The surface this nanobody covers on an ACT domain-containing protein from Fictibacillus brings together both ends of the target chain and a loop leading into a helix. All structures and binding outcomes here are computed predictions, with no laboratory measurement behind them.

Target sequence: MATIQTRTQFKFAANDSTVSRILKKIASQQINITAFSLVKDKFNTVFLVVGPSDANNQSDNCMVRRILSAGNIPFYEKNVIQMNFEAGIPGVFSKIYNVLYRKVGIEAIYNGEDNSLYLSVSNITRAMRILQKILS

Starting nanobody: QVQLQESGGGLVQAGGSLRLSCAASGIISRISGIAWYRQTPGKQRERIAIIILKDLRHYVDSVKGRFTISRDDAKNTMYLQMNSLIPEDTAVYYCNLGILVNGRSYEFWGRGTQVTVSS

Numbering is sequential along each chain, not an antibody scheme. At the start, the binder's CDR2 loop lies against target Ile89, Val92 and Ile134, while binder Arg47 and Asp55 form salt bridges with target Glu86 and Lys95, respectively. Each round mutates the running best, initially this design, and is compared with it.

Q: What happens in round 1, with arginine 30 to asparagine, glycine 33 to lysine, histidine 58 to tryptophan and serine 105 to glutamate?

A: The set is predicted to boost binding and becomes the running best. In CDR1, Lys33 makes a salt bridge to target Glu86 that glycine could not, while Asn30 trades arginine's contacts with target Gln132 and Leu135 for Ser136. The larger ring of Trp58 covers target Ile89 as well as Pro90. In CDR3, Glu105 hydrogen-bonds to the backbone of target Ala2, where serine only grazed the chain's start, though it sits near the like-charged Glu86. No single mutation can take the credit.

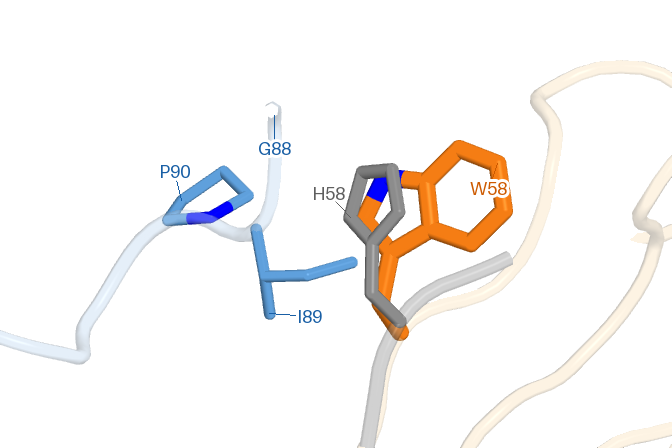
Histidine 58 to tryptophan beside target Gly88, Ile89 and Pro90, with the old side chain gray, the new one orange and target residues blue. The close-ups each come from a single predicted structure, whose polar contacts are dashed; the text counts only contacts that most of the models share.

Q: How does round 2 fare, with serine 32 to phenylalanine and leucine 56 to arginine?

A: It scores far below the running best, and no reliable pose emerges. Ser32 only brushed target Leu135, whereas Leu56 rested against target Ile89, Gly91 and Val92. Arginine may suit that nonpolar patch poorly, or phenylalanine may crowd the interface.

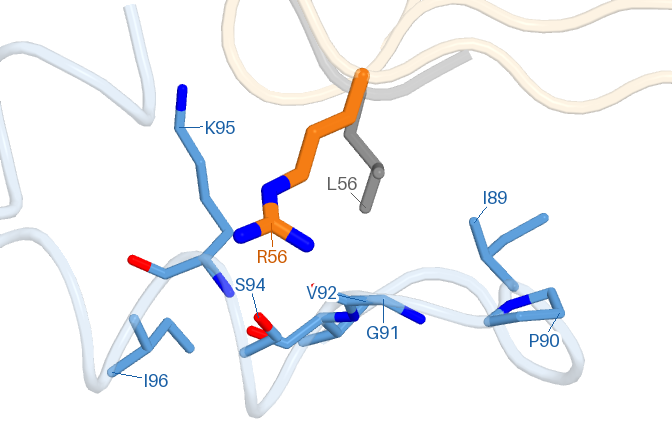
Leucine 56 to arginine, laid onto the earlier pose, near target Ile89, Val92 and Lys95.

Q: What follows in round 3 from isoleucine 50 to phenylalanine and glutamate 105 to aspartate?

A: The variant is predicted to bind far worse and cannot be placed with confidence. Ile50, in CDR2, lay against target Glu86, where an aromatic ring might not fit. Aspartate keeps the charge of Glu105 but may be too short to hold the backbone of target Ala2.

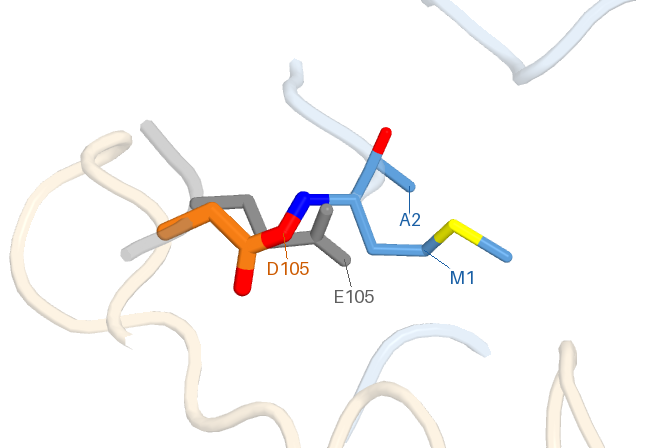
Glutamate 105 to aspartate beside target Met1 and Ala2.

Q: What do leucine 53 to methionine and leucine 56 to isoleucine do in round 4?

A: Together they are predicted to boost binding, and both join the running best. Like leucine, Met53 touches target Val92 and Leu135, but it also reaches Ile96 and makes a backbone hydrogen bond to Lys95. Residue 56 shifts from target Ile89 and Gly91 toward Lys95, keeping Val92, while Trp58 loses target Pro90. Both side chains stay hydrophobic, so the gain plausibly reflects a closer fit to the helix.

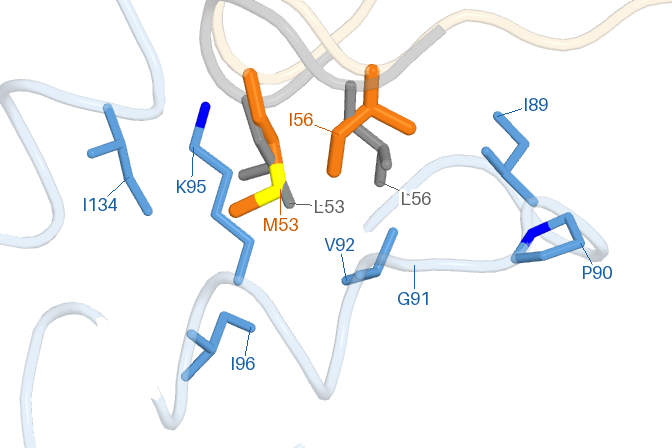
Leucine 53 to methionine and leucine 56 to isoleucine near target Val92, Lys95, Ile96 and Ile134.

Q: How does round 5 turn out, with isoleucine 31 to leucine, isoleucine 56 to leucine, leucine 100 to serine and glutamate 105 to lysine?

A: It scores below the running best. Residue 31 stays peripheral, and Leu56 resumes its earlier contacts. In CDR3, Ser100 hydrogen-bonds to target Thr3 but gives up leucine's contact with Leu135 and Ser136. Lys105 hydrogen-bonds to target Asn84 and lets go of Met1 and Ala2. The new polar contacts apparently do not repay the losses.

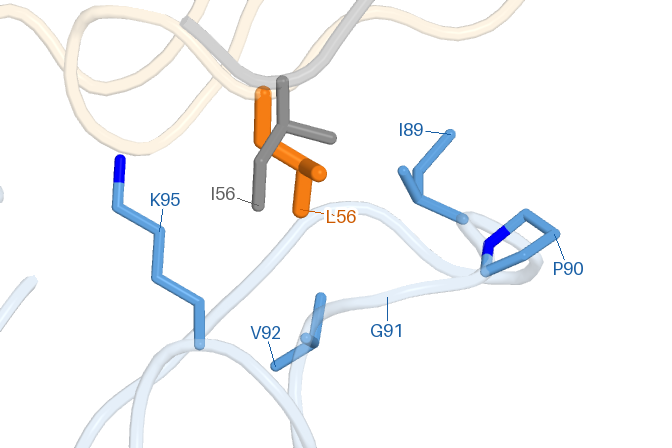
Isoleucine 56 to leucine beside target Ile89, Gly91, Val92 and Lys95.

Q: What about asparagine 30 to serine and arginine 104 to tyrosine in round 6?

A: Predicted binding is essentially unchanged, so the running best stays. Ser30 loosens asparagine's contact with target Ser136, while Tyr104 leans on target Met1 where arginine only skimmed Ala2 and Thr3. These edge positions may matter little, or the effects may cancel.

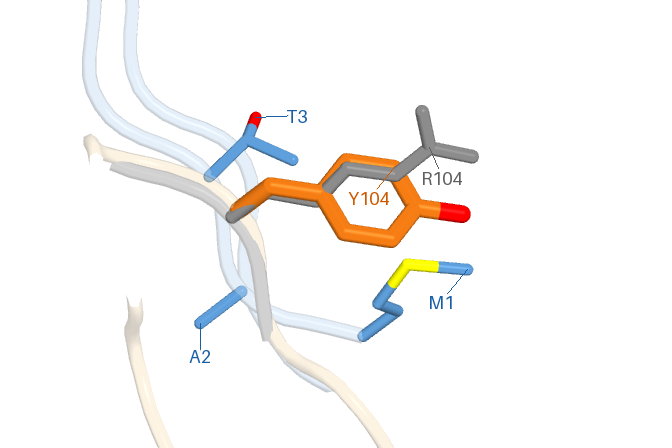
Arginine 104 to tyrosine near target Met1, Ala2 and Thr3.

Q: What comes of round 7, with lysine 33 to arginine, isoleucine 56 to asparagine, glycine 103 to phenylalanine and glutamate 105 to alanine?

A: These mutations are predicted to diminish binding greatly. Arg33 keeps the salt bridge to target Glu86. Asn56 replaces nonpolar contact with target Val92 and Lys95 by hydrogen bonds to Gly91 and Lys95. Phe103 touches target Ile4 and Gln132 but lacks glycine's backbone hydrogen bond to Ile4, and Ala105 keeps only target Met1. Lost nonpolar contact and backbone pairing could both contribute.

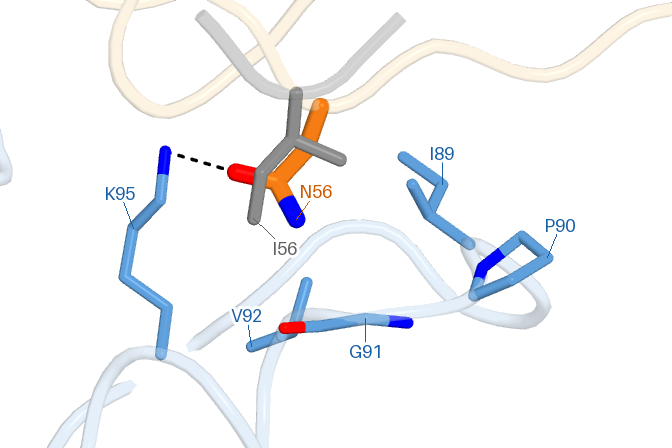
Isoleucine 56 to asparagine beside target Gly91, Val92 and Lys95.

Q: What does round 8 give, with lysine 33 to arginine and isoleucine 52 to aspartate?

A: The pair scores far below the running best, with no dependable pose. Arg33 could still pair with target Glu86 in round 7, so suspicion falls more on Asp52, which puts a charge where isoleucine met the hydrophobic target Ile89.

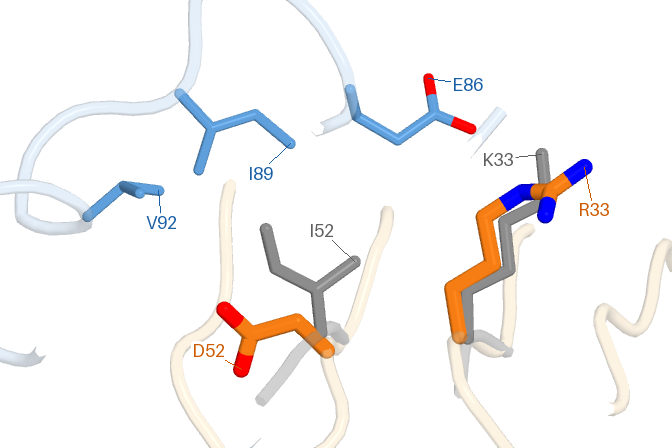
Isoleucine 52 to aspartate and lysine 33 to arginine, laid onto the earlier pose, near target Glu86, Ile89 and Val92.

Q: How do isoleucine 50 to valine, isoleucine 52 to glutamate, leucine 100 to proline and glycine 103 to tyrosine fare in round 9?

A: This design is predicted to bind much worse, and its placement is uncertain. Both isoleucines touched target Ile89; one shrinks and the other becomes charged. Proline and tyrosine may also distort CDR3, which met target Leu135, Ser136 and Ile4. The causes cannot be separated.

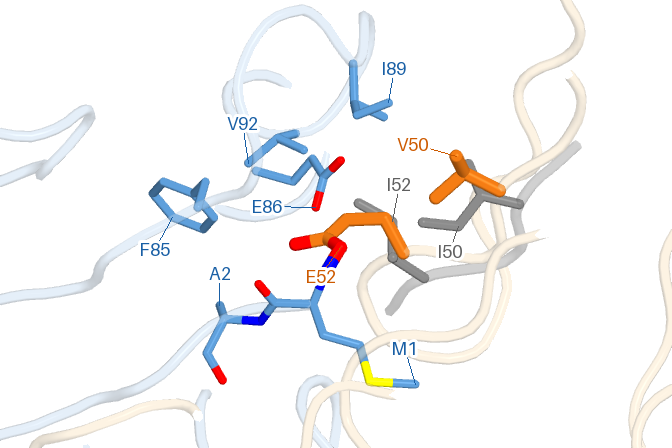
Isoleucine 52 to glutamate and isoleucine 50 to valine near target Phe85, Glu86, Ile89 and Val92.

Q: What happens with isoleucine 50 to threonine and glutamate 105 to asparagine in round 10?

A: The combination is predicted to diminish binding. Smaller, more polar Thr50 hardly reaches target Ile89, whereas isoleucine lay against both it and Glu86. Asn105 keeps target Met1 but loses the hydrogen bonds to Ala2. Removing a negative charge near Glu86 seems insufficient to compensate.

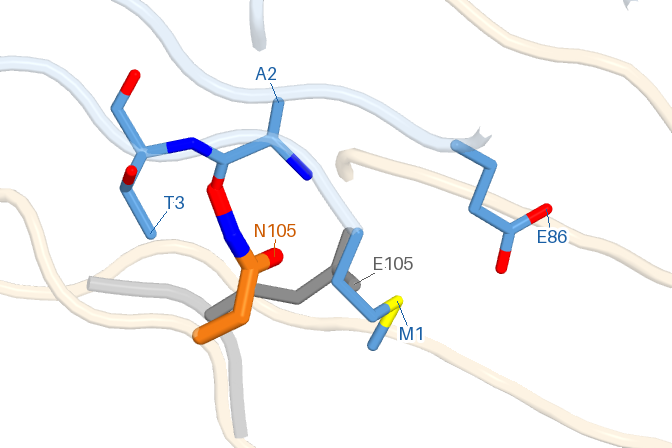
Glutamate 105 to asparagine near target Met1, Ala2, Thr3 and Glu86.

Q: Where do isoleucine 52 to tyrosine and lysine 54 to tyrosine lead in round 11?

A: The variant scores far below the running best. It adopts a different pose, with Tyr52 leaving target Ile89 for Gln29, Ile31, Ser59, Asp60 and Met63. Tyr54 only grazes target Gln29, whereas lysine touched Ile134 and hydrogen-bonded to the backbone of Ser136. The rings may be too bulky for the original site.

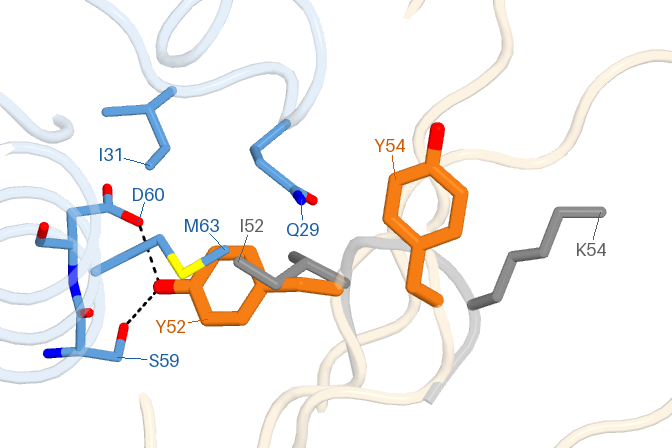
Isoleucine 52 to tyrosine and lysine 54 to tyrosine, with the old binder laid onto the new pose, near target Gln29, Ile31, Ser59, Asp60 and Met63.

Q: What is the effect of methionine 53 to alanine and glycine 103 to aspartate in round 12?

A: They are predicted to diminish binding sharply, leaving no trustworthy pose. Alanine is probably too small to span target Val92, Ile96 and Leu135 as methionine did. Aspartate may disturb the backbone pairing that flexible Gly103 made with target Ile4.

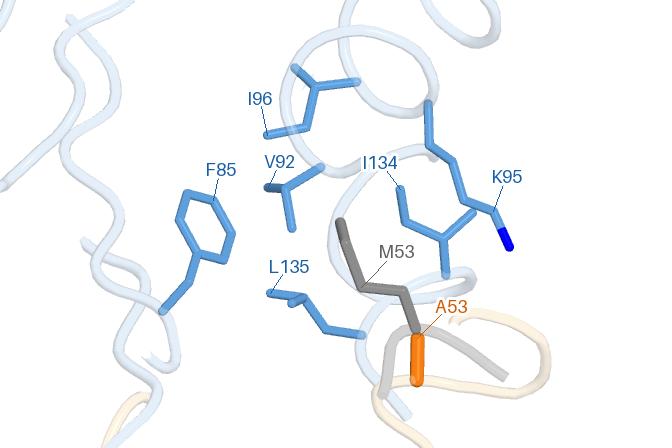
Methionine 53 to alanine, laid onto the earlier pose, near target Val92, Ile96 and Leu135.

Q: How does round 13 go, with aspartate 55 to phenylalanine and isoleucine 56 to leucine?

A: It is predicted to bind far worse, without a settled pose. Phenylalanine cannot make the salt bridge that Asp55 formed with target Lys95. Earlier designs held their pose with Leu56, so the change at 55 is the likelier cause.

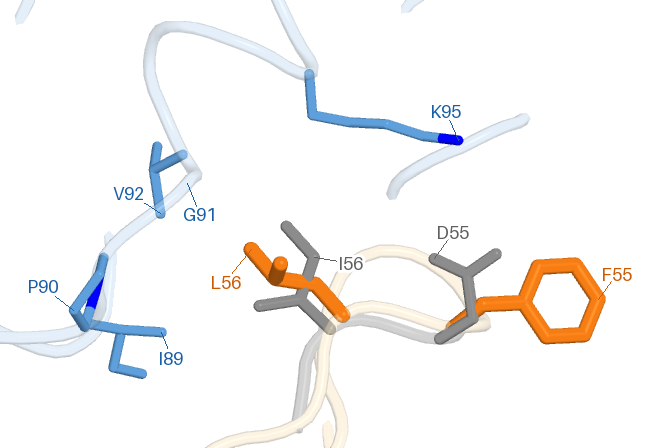
Isoleucine 56 to leucine and aspartate 55 to phenylalanine near target Val92 and Lys95.

Q: What do isoleucine 28 to threonine and isoleucine 99 to arginine bring in round 14?

A: The pair scores above the running best and is carried forward. Neither position, in CDR1 and CDR3 respectively, touches the target consistently before or after, and binder Asn30 loses target Ser136. The contacts do not explain the gain.

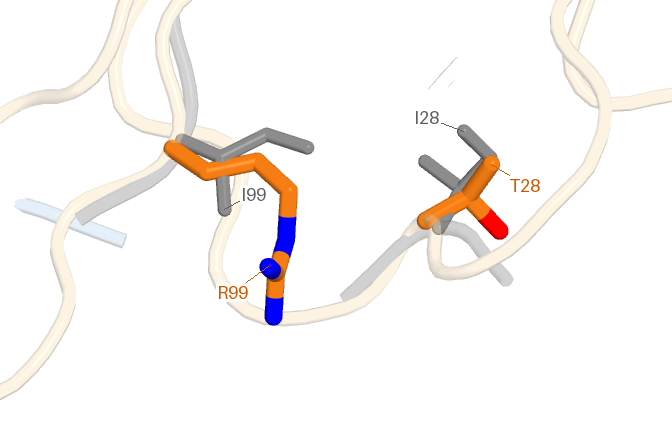
Isoleucine 28 to threonine and isoleucine 99 to arginine, with no target residue close enough to draw.

Q: What results from serine 32 to valine and leucine 100 to glycine in round 15?

A: This variant scores far below the running best. Residue 32 remains marginal, but glycine forfeits the contacts Leu100 made with target Ala2 and Leu135. Binder Lys54 also loses target Ile134 and Ser136, suggesting that the loosening spreads.

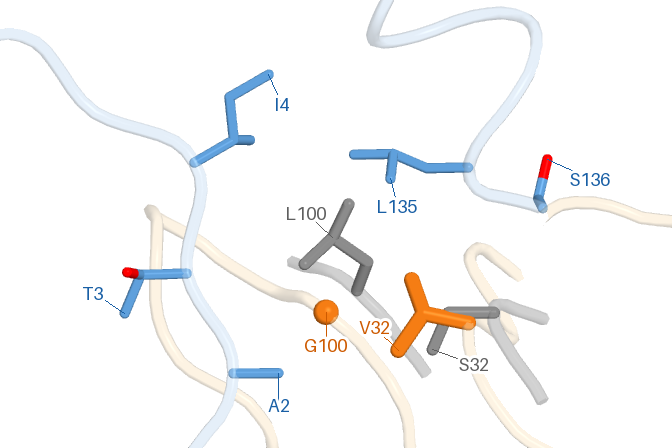
Leucine 100 to glycine and serine 32 to valine near target Ala2, Leu135 and Ser136.

The overall best combines the mutations of rounds 1, 4 and 14. It is predicted to bind far better than the start, with moderate confidence in the modelled interface.

Final nanobody: QVQLQESGGGLVQAGGSLRLSCAASGITSNISKIAWYRQTPGKQRERIAIIIMKDIRWYVDSVKGRFTISRDDAKNTMYLQMNSLIPEDTAVYYCNLGRLVNGREYEFWGRGTQVTVSS

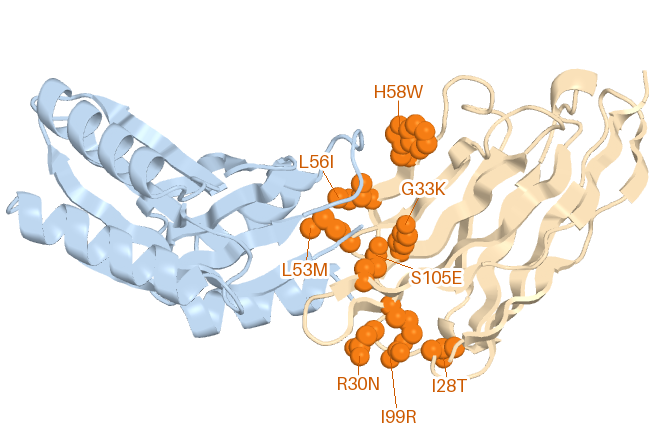
The final complex, with the target pale blue, the binder pale orange and side chains that differ from the start as orange spheres.

For this target, the predictions favor a hydrophobic CDR2 face: binder Ile50, Ile52 and Trp58 against target Ile89, and Met53 and Ile56 against the helix around target Val92. Complementary charges flank it, with binder Lys33 and Arg47 meeting target Glu86, and binder Asp55 meeting target Lys95. At the target's chain ends, they favor binder Lys54 by Ile134 and Ser136, a sizeable nonpolar residue 100 by Leu135, and Gly103 and Glu105 hydrogen-bonding to the backbone of Ile4 and Ala2, respectively.

Because mutations came in groups, each preference is an inference. The predictions argue against charge or aromatic bulk at binder positions 50 and 52 where tried, polar side chains at 56, shrinking 53 or 100, removing the acid at 55, and replacing Gly103 or Glu105.